Swaps in a minibinder against flagellar protein FlgN

The target was flagellar protein FlgN from Rhodobacterales.

Target sequence: MCSAARNYVADCLAERLETLSQDAAALHGHRELKQILRETAEELRLLVRENSDRNAPRAGIRSPDGQRSARPLVAVPSSRLPSVHRQAIAIIEEAETQLLRSSTQSAARASQYQQVAEALGSNKVLLRS

Starting binder: QTAFELFKENKALVKSAPDPAAGADLYNEMSLLYIGYIFYQGEEEDDEDAEENKRMRKIIMKKMRKVVKETKKLAAQ

Computed backbone of the complex, before any changes:
């Protein structure tokens, strides 16, 4: 539950996309989707590391509904949150653009990637709240 | 009810919710579940994975229905 700790939201998103892309790596198919998600997660994680709060602990986030981070999360200091969240939104928007460009294989594939772009883009609400 | 229909129903419910932070988490969880569903929907490729993919899609659908339930509670506040 990424909103549980405001200063960890960006790394929480990075970790969740990273985990999704790692789980998908064992599957055949959707090569371009896998690549886009992996790169998006890597860019988000780098952004967080470049803006980390060295005085804040790494944290595991657990929710009452059984969700938990797969790794300790890195905090971003409150003073940097507006800038980091704007950059994170831009990273996600580039991934949406890449998904739309990759939707050329078939009509069914085009529809799937458009729907994935919509779903991926919905994560930006965590960065605007 | 299809996976995409669950995703869209949840999106509509979150938009009506009074608490943006709680709604944002449910939106995020649903988006990741749907993307995962697409990975297991496959491109009709590999029959050796077909039964495992079907099993995973059922698990994901169950989780998606649970998220819709939670979002309905949020929207009713």

All structures and binding effects described here were computed; none were measured.

Trial 1. The swaps were p.Phe7Leu + p.Ile38Met. Binder Phe7 lay against target Glu118 and Ala119, while Ile38 met target Gln112 and Val116 and hydrogen-bonded through its backbone to His30. The change seemed to hurt predicted binding. Leu7 only grazed Ala119, and Met38 kept its packing but lost the His30 bond. Either loss could have been responsible.

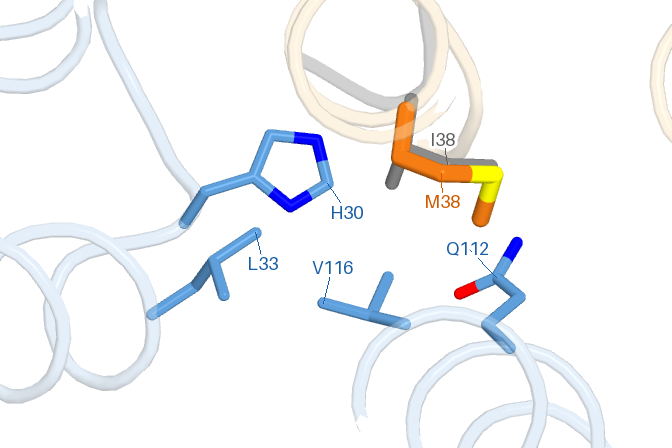
The p.Ile38Met swap, old side chain gray and new orange, with target His30, Leu33, Gln112 and Val116 in blue. Here and below, any dashes link polar atoms that lie close in one sampled model; the text counts only contacts that most of the models share.

Trial 2. The p.Asn53Gly swap altered a residue in the binder's third helix with no lasting target contact. Introducing it gave a decline in predicted binding. Gly53 made no stable contact either, so the interface offered little explanation, though glycine's flexibility may have destabilized the helix.

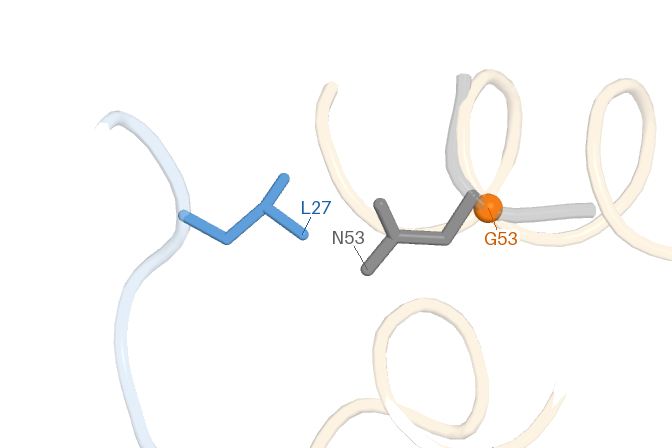
The p.Asn53Gly swap, shown with target Leu27.

Trial 3. In the binder's first helix, p.Phe4Gln replaced a ring resting on target Gln115. Modelled affinity roughly held, and the start remained the running best. Gln4 only brushed Gln115, suggesting that the ring's contact was dispensable.

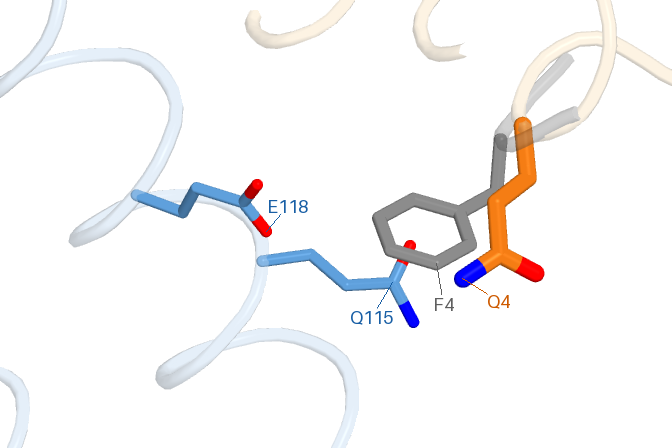
The p.Phe4Gln swap beside target Gln115 and Glu118.

Trial 4. In the binder's second helix, p.Tyr34Leu replaced a tyrosine that packed against and hydrogen-bonded to target Gln115. The change seemed to help predicted binding, and this variant became the running best. Leu34 made only glancing contact with target Gln115 and Ala119, while binder Phe4 gained packing against target Glu118. The contacts did not clearly explain the gain; perhaps a smaller side chain let the helices settle more comfortably.

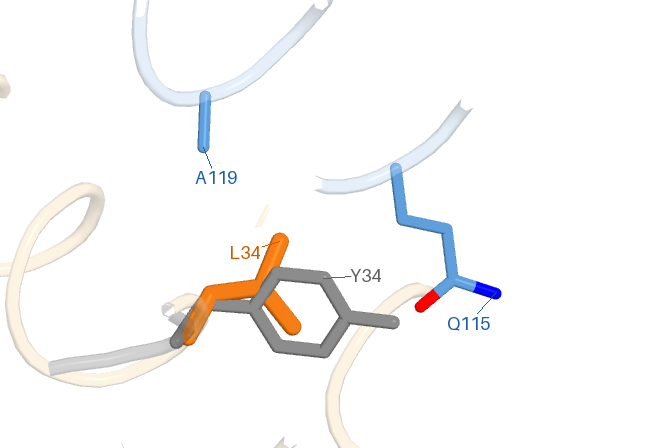
The p.Tyr34Leu swap with target Gln115 and Ala119.

Trial 5. The p.Glu43Asp swap shortened a binder loop residue that touched target Gly29, hydrogen-bonded to the His30 backbone and formed a salt bridge with Arg109. It brought no real shift in computed binding and was not kept. Asp43 preserved those interactions, so either acid apparently served.

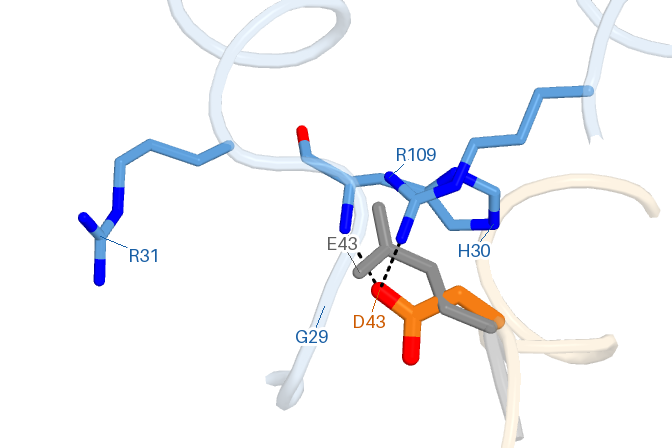
The p.Glu43Asp swap with target Gly29, His30, Arg31 and Arg109.

Trial 6. The p.Ser31Asn swap enlarged a residue that sat against target Ala119 and hydrogen-bonded to Asn123. As a result, predicted affinity decreased. Asn31 kept both interactions and added packing against target Ser122 and Asn123. The extra contact may have reflected crowding in a space better suited to serine.

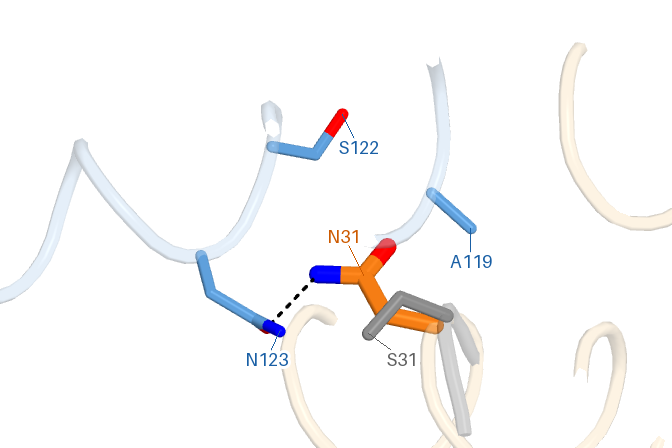
The p.Ser31Asn swap with target Ala119, Ser122 and Asn123.

Trial 7. Next came p.Ala24Gly + p.Ile35Glu. Binder Ala24 touched target Leu126, and Ile35 nestled among target Leu20, Val116 and Ala119. The change seemed to hurt predicted binding severely. The variant could not be placed reliably on the target, leaving its contacts unknown. Burying a charge in that hydrophobic patch was a plausible cause, although this trial did not separate the swaps.

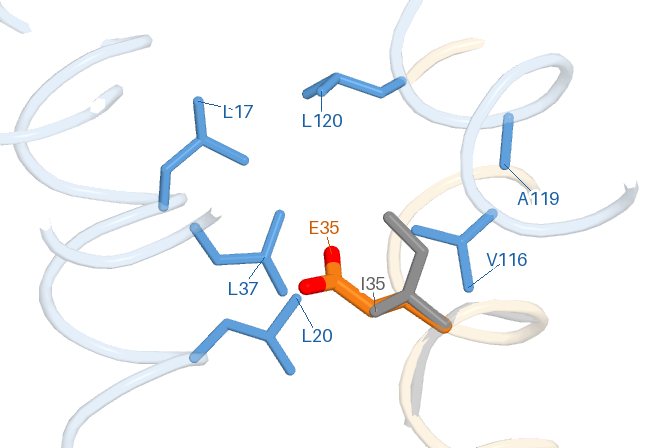
The p.Ile35Glu swap, laid onto the earlier design's pose, with target Leu17, Leu20, Leu37, Val116, Ala119 and Leu120.

Trial 8. The p.Leu32Pro swap replaced a helical leucine leaning on target Arg16. Introducing it left modelled binding about level, and it was not carried forward. Pro32 skimmed target Arg16 and Leu20, while binder Asn28 gained a hydrogen bond to Arg16. Proline usually disrupts helices, so such new bonding may have offset a cost.

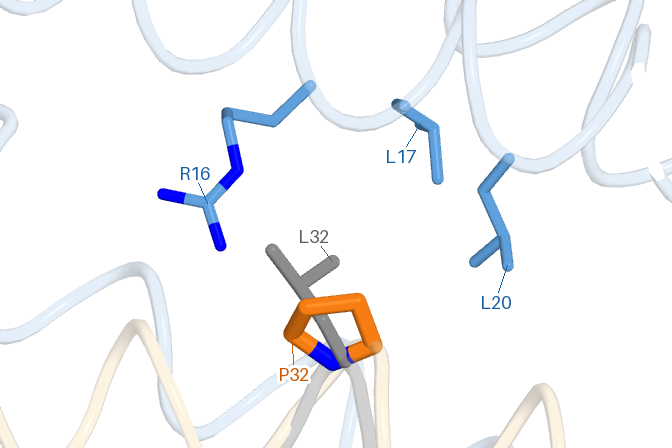
The p.Leu32Pro swap with target Arg16, Leu17 and Leu20.

Trial 9. The p.Phe39Asn swap replaced a ring surrounded by target Ala24, His30, Leu33, Lys34 and Leu37. Predicted affinity fell as a result. Asn39 hydrogen-bonded to the backbone of target Leu20 but gave up the ring's packing, probably a poor exchange in a largely nonpolar pocket.

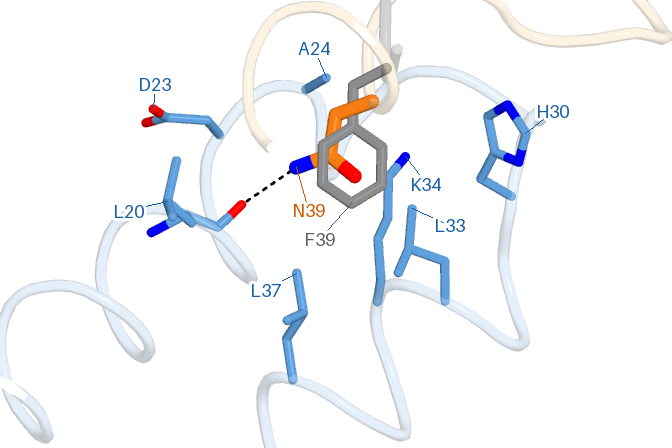
The p.Phe39Asn swap amid target residues including Leu20, Ala24, His30, Leu33 and Leu37.

Trial 10. With p.Phe39Leu + p.Glu70Arg, the same pocket ring changed alongside a third-helix glutamate that had no persistent target contact. The pair seemed to help predicted binding, and both entered the running best. Leu39 packed against target Leu20, Ala24 and Leu33, while Arg70 just reached target Pro64 and Asp65. Leucine may have fitted the pocket better, or arginine may have complemented Asp65's negative charge; neither was tested alone.

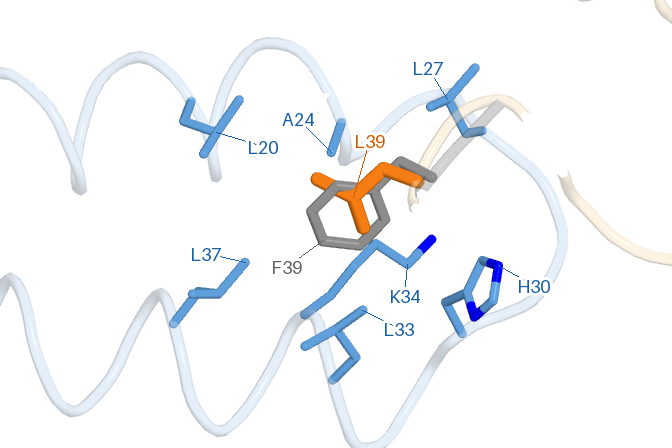
The p.Phe39Leu swap amid target residues including Leu20, Ala24, His30 and Leu33.

Trial 11. The swaps were p.Phe7Lys + p.Ser31Leu. Binder Phe7 covered target Glu118 and Ala119, and Ser31 touched target Ala119 and hydrogen-bonded to Asn123. Introducing them gave a steep decline in predicted binding. Lys7 traded the ring's packing for a salt bridge to Glu118, and Leu31 stayed against Ala119 without the hydrogen bond. Lost aromatic packing and excess bulk at position 31 were both plausible causes.

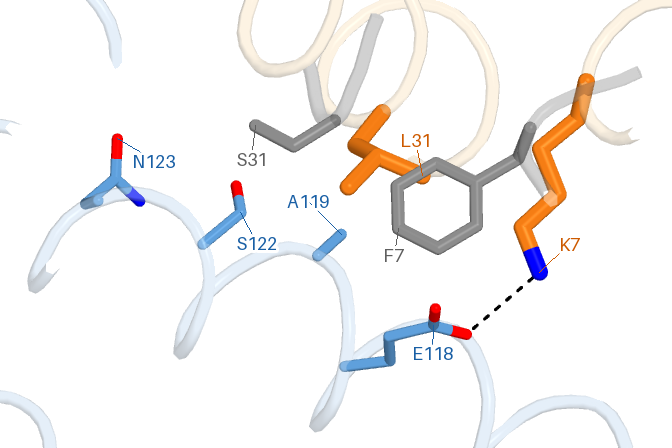
The p.Phe7Lys + p.Ser31Leu swaps with target Glu118, Ala119, Ser122 and Asn123.

Trial 12. The p.Leu39Glu swap replaced the leucine seated against target Leu20, Ala24 and Leu33. As a result, computed affinity dropped sharply. Glu39 made only faint contacts around the pocket. Like asparagine, it was probably too polar for this site, with the added cost of stripping water from a charge.

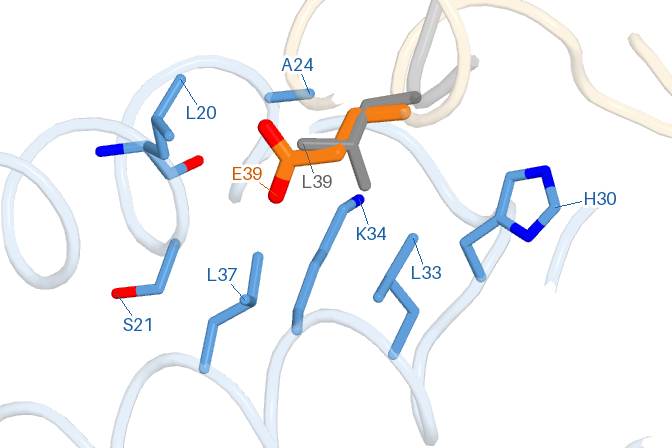
The p.Leu39Glu swap amid target residues including Leu20, Ala24, Leu33 and Lys34.

Trial 13. The p.Tyr27Leu swap replaced a second-helix tyrosine lying across target Ser122 and Val125. The change seemed to help modelled binding and joined the running best. Binder Leu27 retained only the Ser122 contact, so contacts did not explain the gain. Leucine's stronger preference for helices may have contributed.

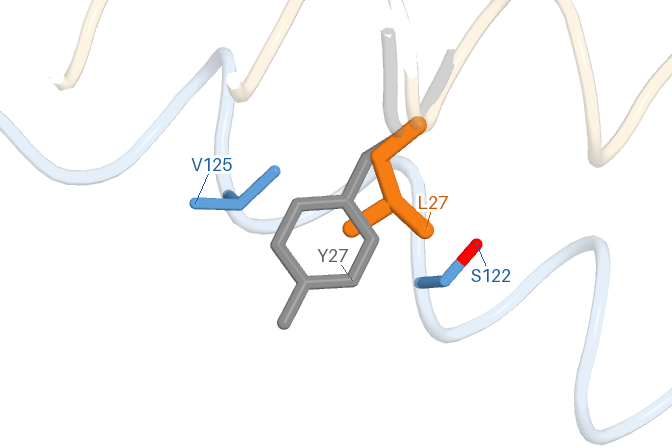
The p.Tyr27Leu swap with target Ser122 and Val125.

Trial 14. On its own, p.Ala24Gly removed the binder methyl group touching target Leu126. This produced no appreciable shift in predicted binding, and alanine stayed. Gly24 scarcely reached target Val125 and Leu126. That tolerance pointed to p.Ile35Glu as the main problem in trial 7, although the surrounding design had since changed.

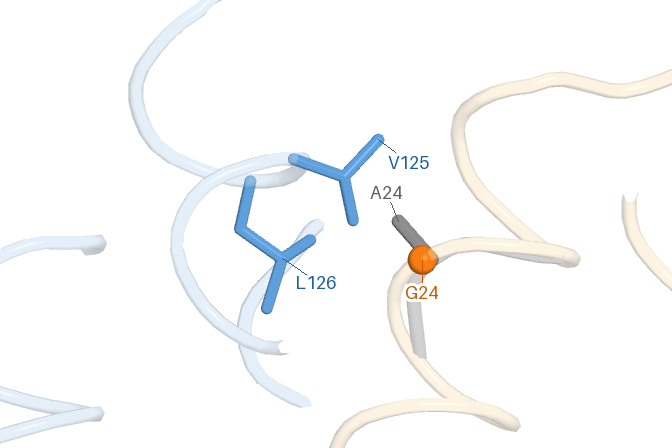
The p.Ala24Gly swap with target Val125 and Leu126.

Trial 15. The pair p.Ala22Leu + p.Asp49His altered residues that lightly touched target Ser3 and His28, respectively. Expected affinity held about steady, and neither was kept. Both replacements made similarly marginal contacts, suggesting that these peripheral positions contributed little.

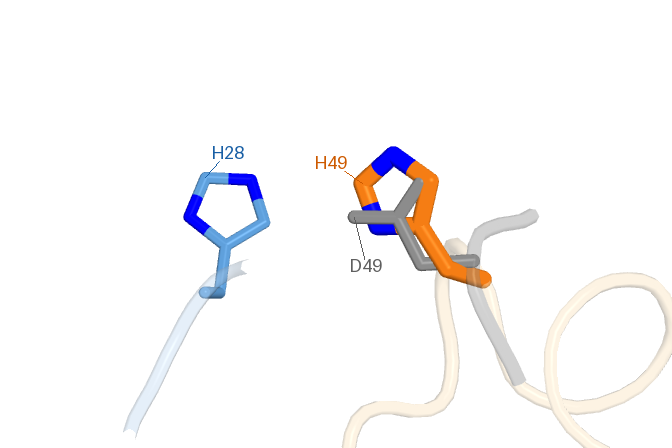
The p.Asp49His swap with target His28.

Trial 16. The swaps were p.Leu27Thr + p.Asn28Gln. Binder Leu27 rested on target Ser122, while Asn28 hydrogen-bonded to target Asn123 and touched Leu126. The change seemed to do little to predicted binding, so the running best stood. Thr27 added contact with target Val125, and Gln28 with target Cys2. The original interactions survived, which probably explained the tolerance; threonine's showing also suggested that helix preference was not the whole story at position 27.

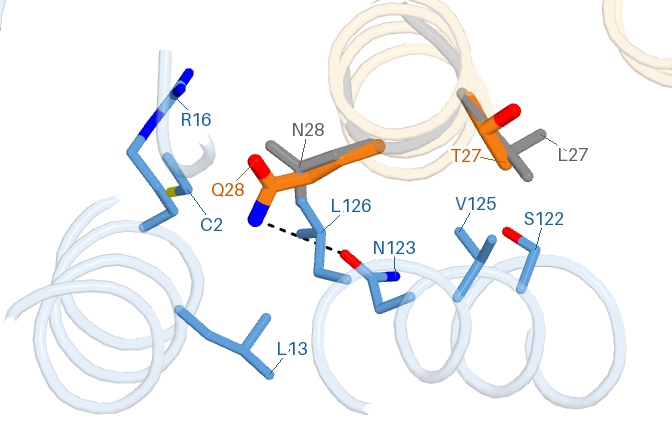
The p.Leu27Thr + p.Asn28Gln swaps amid target residues including Cys2, Ser122, Asn123, Val125 and Leu126.

The overall best came from trial 13 and carried p.Tyr27Leu + p.Tyr34Leu + p.Phe39Leu + p.Glu70Arg. It was predicted to bind far better than the start, with a confidently modelled interface.

Final binder: QTAFELFKENKALVKSAPDPAAGADLLNEMSLLLIGYILYQGEEEDDEDAEENKRMRKIIMKKMRKVVKRTKKLAAQ

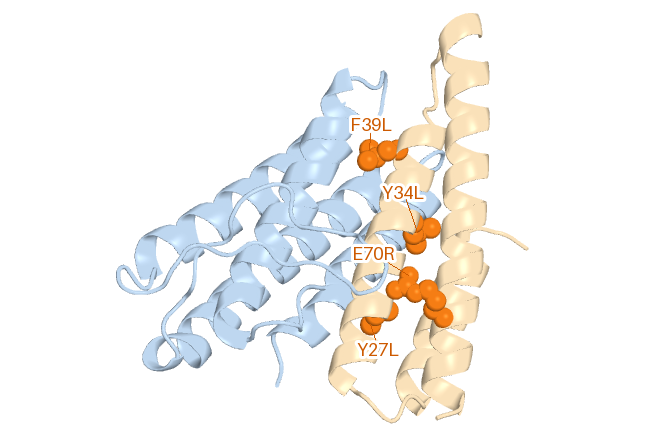
The final complex, target pale blue and binder pale orange, with side chains that differ from the start as orange spheres.

The predictions favored a hydrophobic core on the binder's second helix: Ile35 against target Leu20, Leu37, Val116, Ala119 and Leu120, and a nonpolar residue such as Leu39 against target Leu20, Ala24 and Leu33. Binder position 31 did best with a small serine bonded to target Asn123, and positions 27 and 34 preferred leucine to tyrosine.

Around that core, binder Lys8 and Lys11 paired with target Glu118, an acid at position 43 with target Arg109, and Arg70 with target Asp65, although no trial isolated the value of these charges. Binder Phe7 and Ile38 looked worth keeping, on the evidence of paired swaps only. The predictions argued against polar or charged residues at binder position 39, extra bulk at 31, glycine at 53 and, most likely, a charge at 35.